Client: What surface of the target does this nanobody cover?

Consultant: A mostly helical face of an HTH tetR-type domain-containing protein from Actinomycetes, where hydrophobic side chains lie among charged and polar ones. Every structure and verdict here comes from prediction rather than measurement.

Client: The target is: MGTRDRAMDAAVELLGSHGLRALTHRRIDVAAGLPQGSTSNHFRTRAQLLQGVVEHLVAMEQAVFDAEERPQSIDGLVDALCTFIDLATGAQRTVTAARLALFVEAIHDHQVRDVLARGREHMEEWAAETVQSVGLPEPVITARRVMWQVEGIILQRLALGGERLSAEAEASLRACLGSDD

The starting nanobody is: EVQLVESGGGLVQPGGSLRLSCAASGFTFGLLATAWFRQAPGKEREGVSGINLFSGNTYYADSVKGRFTISSDNAKNTVYLQMNSLRPEDTAVYYCARASNFLLLGVPEEDFDYWGKGTLVTVSS

Predicted starting complex, target first:
Amino acid sequence: MGTRDRAMDAAVELLGSHGLRALTHRRIDVAAGLPQGSTSNHFRTRAQLLQGVVEHLVAMEQAVFDAEERPQSIDGLVDALCTFIDLATGAQRTVTAARLALFVEAIHDHQVRDVLARGREHMEEWAAETVQSVGLPEPVITARRVMWQVEGIILQRLALGGERLSAEAEASLRACLGSDD
Amino acid sequence: EVQLVESGGGLVQPGGSLRLSCAASGFTFGLLATAWFRQAPGKEREGVSGINLFSGNTYYADSVKGRFTISSDNAKNTVYLQMNSLRPEDTAVYYCARASNFLLLGVPEEDFDYWGKGTLVTVSS
Repeated sequence: MGTRDRAMDAAVELLGSHGLRALTHRRIDVAAGLPQGSTSNHFRTRAQLLQGVVEHLVAMEQAVFDAEERPQSIDGLVDALCTFIDLATGAQRTVTAARLALFVEAIHDHQVRDVLARGREHMEEWAAETVQSVGLPEPVITARRVMWQVEGIILQRLALGGERLSAEAEASLRACLGSDD
Repeated sequence: EVQLVESGGGLVQPGGSLRLSCAASGFTFGLLATAWFRQAPGKEREGVSGINLFSGNTYYADSVKGRFTISSDNAKNTVYLQMNSLRPEDTAVYYCARASNFLLLGVPEEDFDYWGKGTLVTVSS
């Protein structure tokens, strides 16, 4: 385990807990329990720091999805999606908030956008393979529909403080998959 | 729903070894922080060891450093605690727990959202 990875873990936590303005070399060192100057040794500028943070977050999320077992049924897929939403808005809310902050930054920062876009492509491929594996037609279009719905539910819950509406989320996801028919 | 099942507990002589396993089932989606806690009878539950499955960061309580080793098998969604040189004071129910992906400075109990039911380790002659 290296100093760089410890700094990047702390950076994601700071970004998700306190927003982009809190993301500074000094605050990362403090949050990570690192000597002053440790983060600047790896990332000399704010632009380099931000690039490193978004790369770390995307790599972490790709590893998470690569490690998950692929659902083998429509019911399993719906359960997986509901579980993901609950985790993203609960135990994983800090990482989710960091991702959303970076998505907003990507509107104006092409380097951030390019990293996020590559991560999105990998997630779309994983999702399409999963839709196909449970026997649903048009896996690319279906996966995209599901991803849009999942992201919308997550954003609403995090930004607006909405309560968990598990039955409503489940019904919405089944509709996106075309399985309510 | 995430479920954690510990196994590998039992009776062992002082100086002996045990390996605990924590198998996760259900979808874990980024619950990358995994830790072992223990609770001796009449005592508060305490953090023993933890691992971040992505960054590789590990934590060991001073009382077990050098004797216990935490590791993972991501393909089996299982985390292990190898306990060597066991002492009578290691006797406790050992719990596996999972939380978000950050183990920056320790394993505070309040940061962990999902818990197993525990496995008993008894170290005695």

Numbering runs sequentially along each chain, without an antibody scheme. In the first round, is predicted binding preserved, improved, or reduced by the binder swaps F to K at position 29 and N to M at position 101?

Consultant: Reduced, by prediction. Binder F29, in CDR1, nestles against target F65, E68, A80, F84 and L87, while binder N101 has no stable partner. The variant cannot be placed reliably, but lysine plausibly suits that greasy patch poorly.

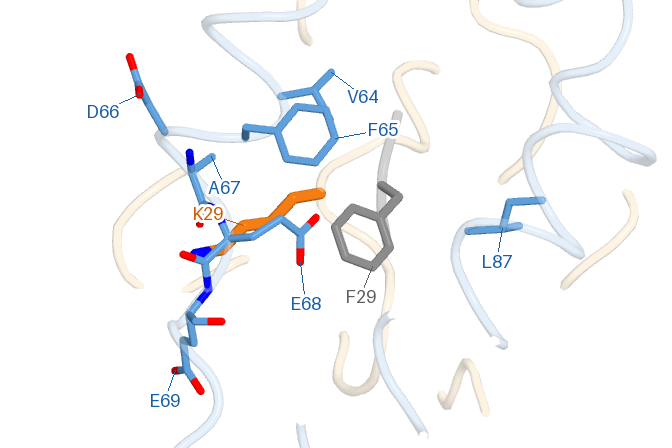
F to K at position 29, overlaid on the earlier pose, with the old side chain gray, the new orange, and target residues including F65, E68 and L87 blue. Dashes in these pictures mark polar contacts in a single prediction; the description keeps to bonds found in a majority of the models.

Client: Would F to L at position 27 and L to Y at position 32 be expected to raise or lower binding?

Consultant: Lower it, most likely. Binder F27 rests on target P71 and A80, and binder L32 on target M60 and V64. The new contacts are uncertain. Leucine may lack the reach, or tyrosine may be too bulky.

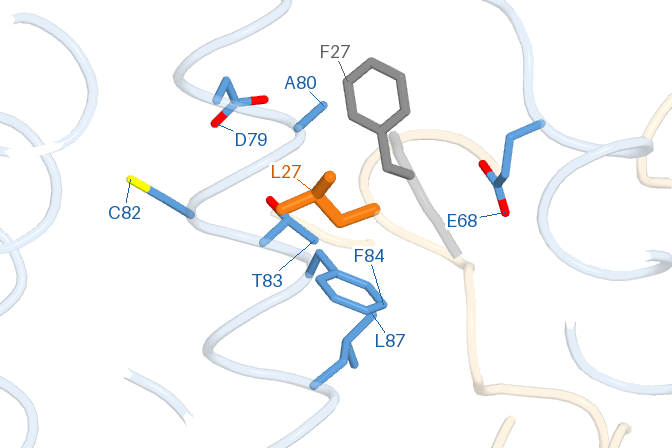
F to L at position 27, overlaid near target A80, T83 and F84.

Client: What would you expect from L to I at position 31 and S to K at position 100?

Consultant: Weaker predicted binding. Binder L31 touches target L87, and binder S100, in CDR3, touches target Q92. With no dependable pose, I can only suggest that altered branching or a new charge fits badly there.

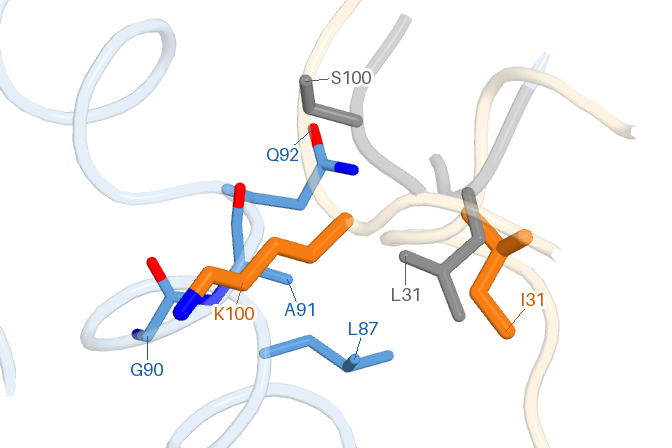
S to K at position 100 and L to I at position 31, overlaid near target L87, A91 and Q92.

Client: Do L to W at position 31 and L to I at position 104 weaken the modelled interaction?

Consultant: Yes, they are predicted to. These leucines meet target L87 and A10 respectively. Tryptophan could crowd the former, though the variant's placement is unresolved and either swap could be responsible.

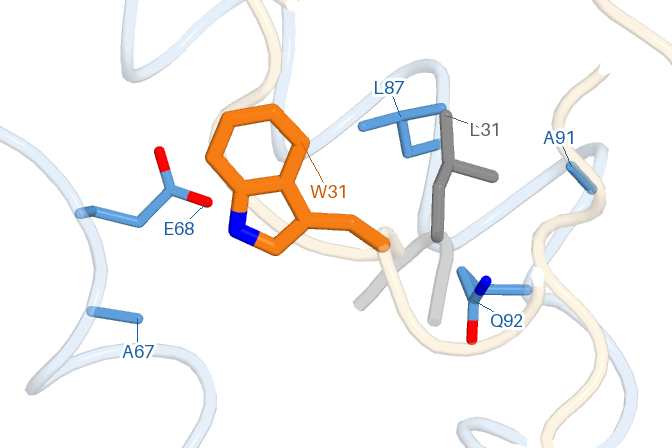
L to W at position 31, overlaid near target E68, L87 and Q92.

Client: Evaluate L to G at position 31 with S to L at position 100: better binder, worse, or equivalent?

Consultant: Better, as modelled, and it becomes the running best. Binder G31 gives up target L87 and only grazes Q92. Binder L100 now covers target L87 and A91, with a backbone hydrogen bond to Q92. CDR3 seems to take over a hydrophobic job from CDR1, perhaps using room that glycine frees.

The pose also shifts. Binder F102 gains target V64 and Q92, and binder L103 gains target V12. Binder F27 leaves target P71 and A80, and binder T28 loses its backbone hydrogen bond to target E68.

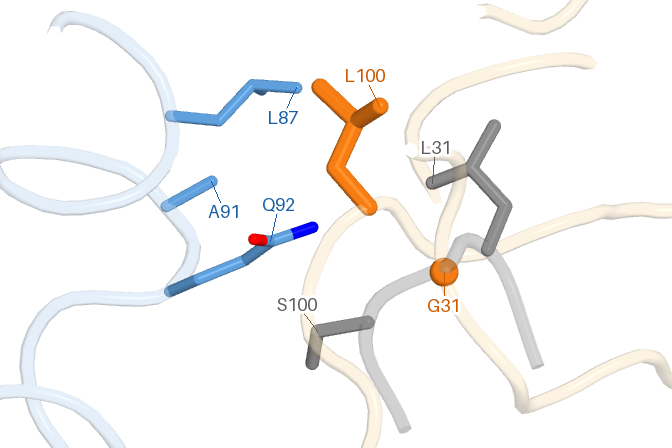
S to L at position 100 and L to G at position 31 near target L87, A91 and Q92, with the old binder overlaid on the new pose.

Client: Estimate whether F to Y at position 29 with Y to D at position 59 improves, impairs, or maintains binding.

Consultant: It likely impairs it severely. Binder F29 still lies against target F65, E68, A80 and F84, where an added hydroxyl might be costly to bury. Binder Y59 has no lasting target contact but could support CDR2. No trustworthy pose emerges to show which matters.

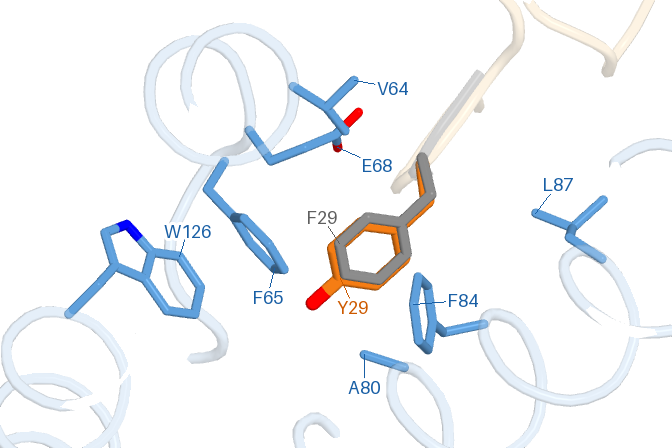
F to Y at position 29, near target F65, F84 and W126.

Client: Is computed binding preserved, improved, or reduced after N to R at position 57 and L to M at position 105?

Consultant: Greatly reduced, the prediction says. Binder N57 leans on target R6 and hydrogen bonds to D9, while binder L105 meets target D9 and A10. The new arrangement is unclear, but arginine might be repelled by target R6.

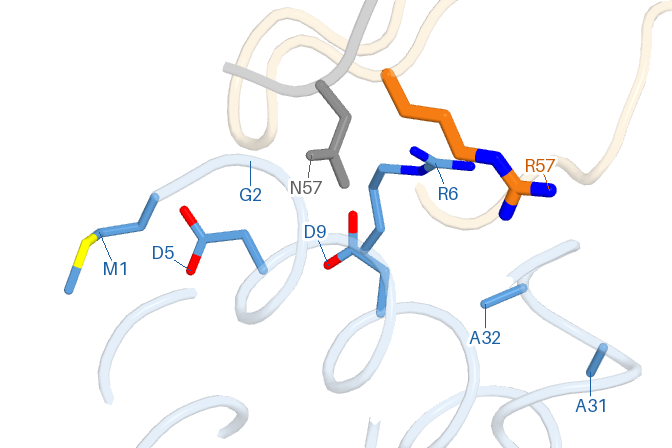
N to R at position 57, near target D5, R6 and D9.

Client: Relative to the running best, would L to I at position 32 and Y to R at position 59 be predicted to raise or lower binding?

Consultant: Lower it sharply, I expect, with no convincing pose. Binder L32 fits against target M60 and V64, and isoleucine branches closer to the backbone, so shape may matter. Losing binder Y59 is another possible cause.

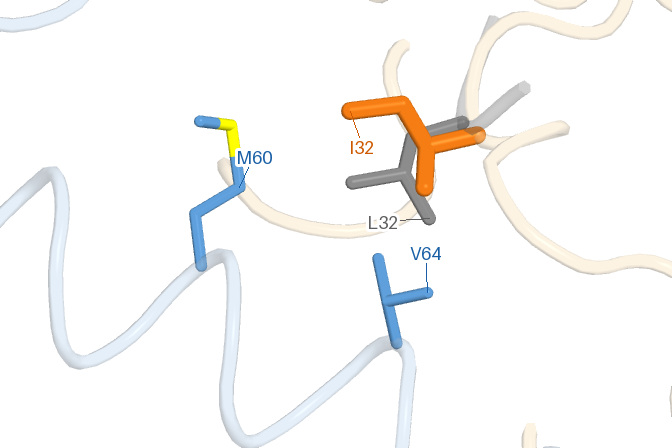
L to I at position 32, near target M60 and V64.

Client: What might T to N at position 28 and L to S at position 100 do to binding?

Consultant: Weaken it greatly, by prediction. Binder T28 sits against target T83. The replacements cannot be located with confidence, but serine presumably surrenders leucine's cover of target L87 and A91, which binder G31 cannot supply.

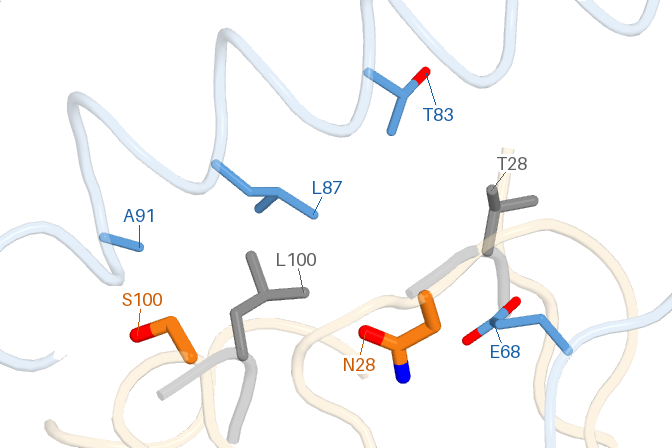
L to S at position 100 and T to N at position 28, near target T83, L87 and A91.

Client: Do T to W at position 28 and Y to E at position 59 weaken the predicted interaction?

Consultant: Yes, the computed loss is large. Tryptophan may not fit where threonine meets target T83. However, the pose is unsettled, and binder Y59 changes too.

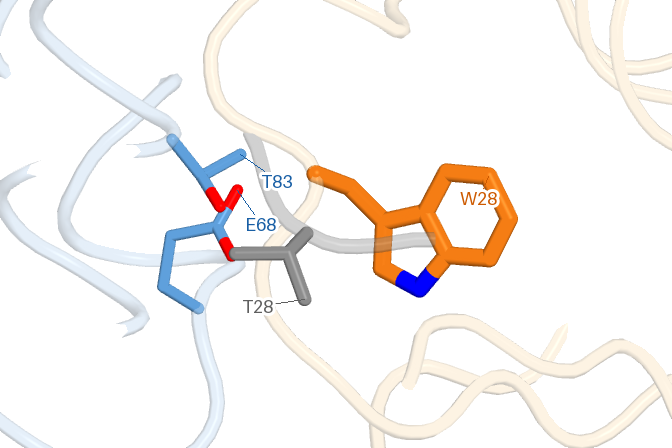
T to W at position 28, near target E68 and T83.

Client: Evaluate F to N at position 29 with N to K at position 57: better, worse, or equivalent?

Consultant: A far worse binder is predicted, without a clear placement. Asparagine probably cannot replace the ring against target F65 and F84, and lysine would bring positive charge beside target R6.

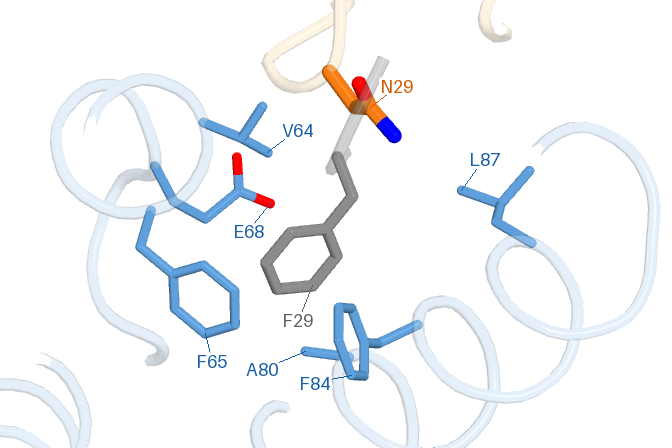
F to N at position 29, overlaid near target F65, A80 and F84.

Client: Is F to L at position 29 with L to N at position 100 predicted to improve, impair, or maintain binding?

Consultant: Expect it to impair binding badly. Leucine may underfill the patch around target F65 and F84, while polar asparagine seems a poor partner for target L87 and A91. Both are inferences, since the new contacts are unknown.

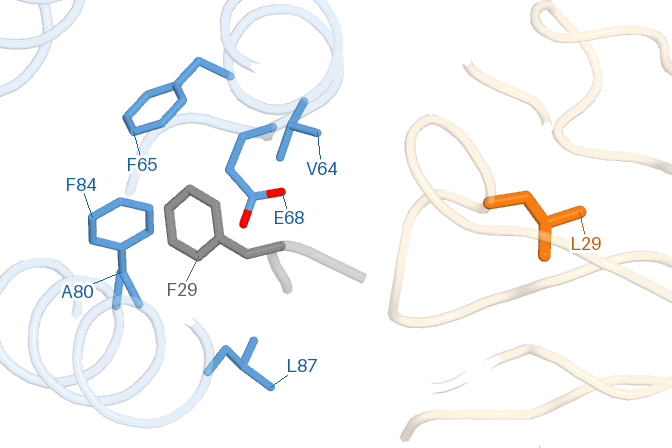
F to L at position 29, overlaid near target F65, A80 and F84.

Client: Is modelled binding preserved, improved, or reduced following N to K at position 57 and L to Y at position 103?

Consultant: Much reduced in the prediction, which settles on no pose. Binder L103 lies among target V12, E13, M60 and V95, where tyrosine may be too large. Lysine beside target R6 is again suspect.

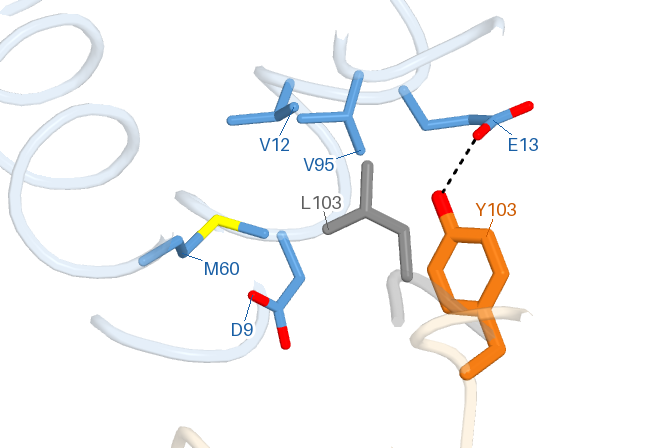
L to Y at position 103, near target V12, E13, M60 and V95.

Client: Would N to V at position 57 and F to Y at position 102 be expected to raise or lower binding?

Consultant: Raise it, by prediction, and both join the running best. Binder V57 loses the hydrogen bond to target D9 but rests against D5 and R6, so that bond appears dispensable. Binder Y102 keeps phenylalanine's contacts with target M60, V64, Q92 and V95 and adds a hydrogen bond to Q92. Tyrosine plausibly suits a hydrophobic patch with a polar edge, though neither swap is tested alone.

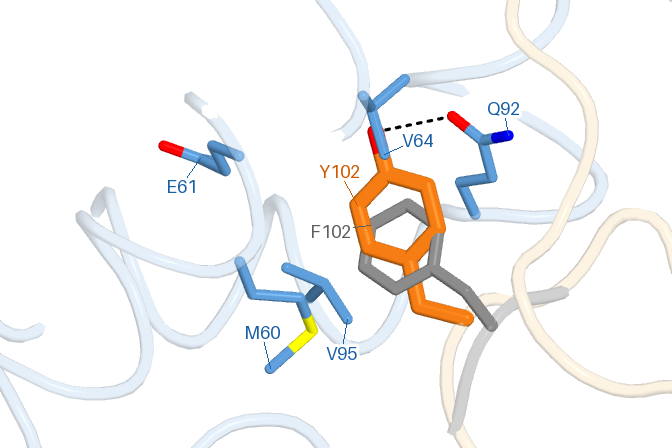
F to Y at position 102, near target M60, V64, Q92 and V95.

Client: What would you expect A to S at position 99 and N to S at position 101 to do, if anything?

Consultant: I expect them to strengthen binding, and both carry forward. Before and after, binder position 99 has no persistent target contact, and position 101 only brushes target A91 and Q92. The contacts do not explain this gain.

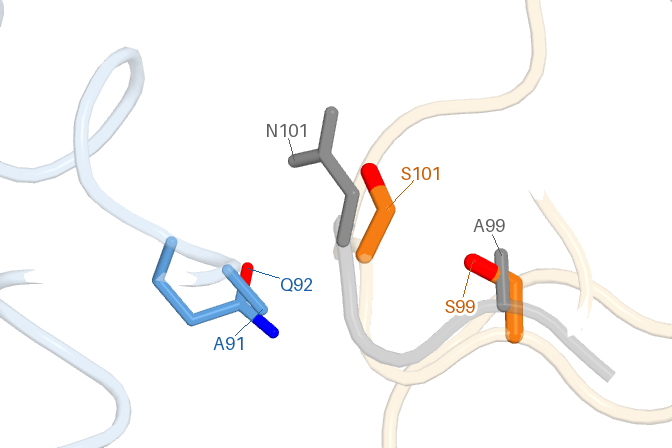
N to S at position 101 and A to S at position 99, near target A91 and Q92.

Client: Are G to R at position 56 and V to L at position 107 expected to weaken the interaction?

Consultant: No, the modelled interaction is essentially unaffected, and the running best stands. Binder position 56 loses a faint touch on target M1, and position 107 stays unengaged, so both seem peripheral. Binder L32 picks up target M60 without evident benefit.

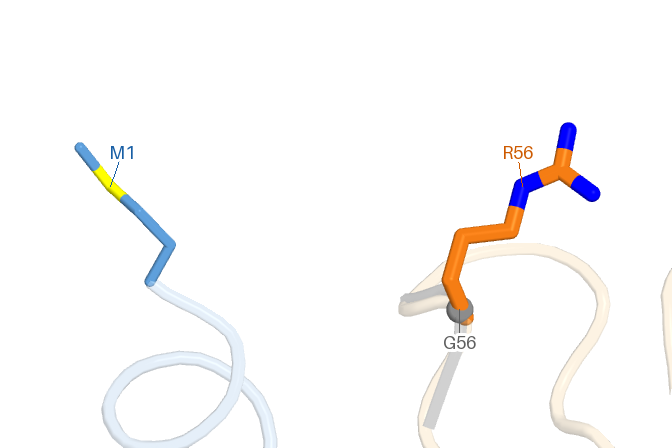
G to R at position 56, near target M1.

Client: Which design comes out best overall?

Consultant: The one carrying G31, V57, S99, L100, S101 and Y102. It is predicted to be far better than the start, with moderate confidence in its interface.

Its sequence is: EVQLVESGGGLVQPGGSLRLSCAASGFTFGGLATAWFRQAPGKEREGVSGINLFSGVTYYADSVKGRFTISSDNAKNTVYLQMNSLRPEDTAVYYCARSLSYLLLGVPEEDFDYWGKGTLVTVSS

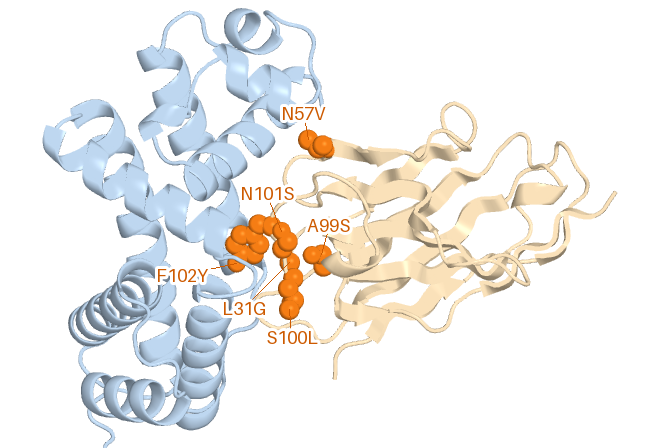
The whole final complex, with the target pale blue, the binder pale orange, and side chains that differ from the start as orange spheres.

Client: So what does this target want from a binder?

Consultant: The predictions favor aromatic rings on its hydrophobic patches: binder F29 against target F65, A80 and F84, binder Y102 against target M60, V64 and V95, and the unvaried binder F54 against target H56, A59, M60 and A63. They favor leucines alongside, with binder L32 on target V64, binder L103 on target V12 and V95, and binder L100 on target L87 and A91, paired with glycine at 31. Small, uncharged valine suits position 57, and hydrogen bonds reach target R6, D9, E68 and Q92.

They disfavor replacing binder F29 or L32, polar residues at 100, positive charge at 57, and bulky rings at 28, 31 or 103. Every round replacing binder Y59 also fares badly. Because the swaps come in pairs, each single-position preference remains an inference.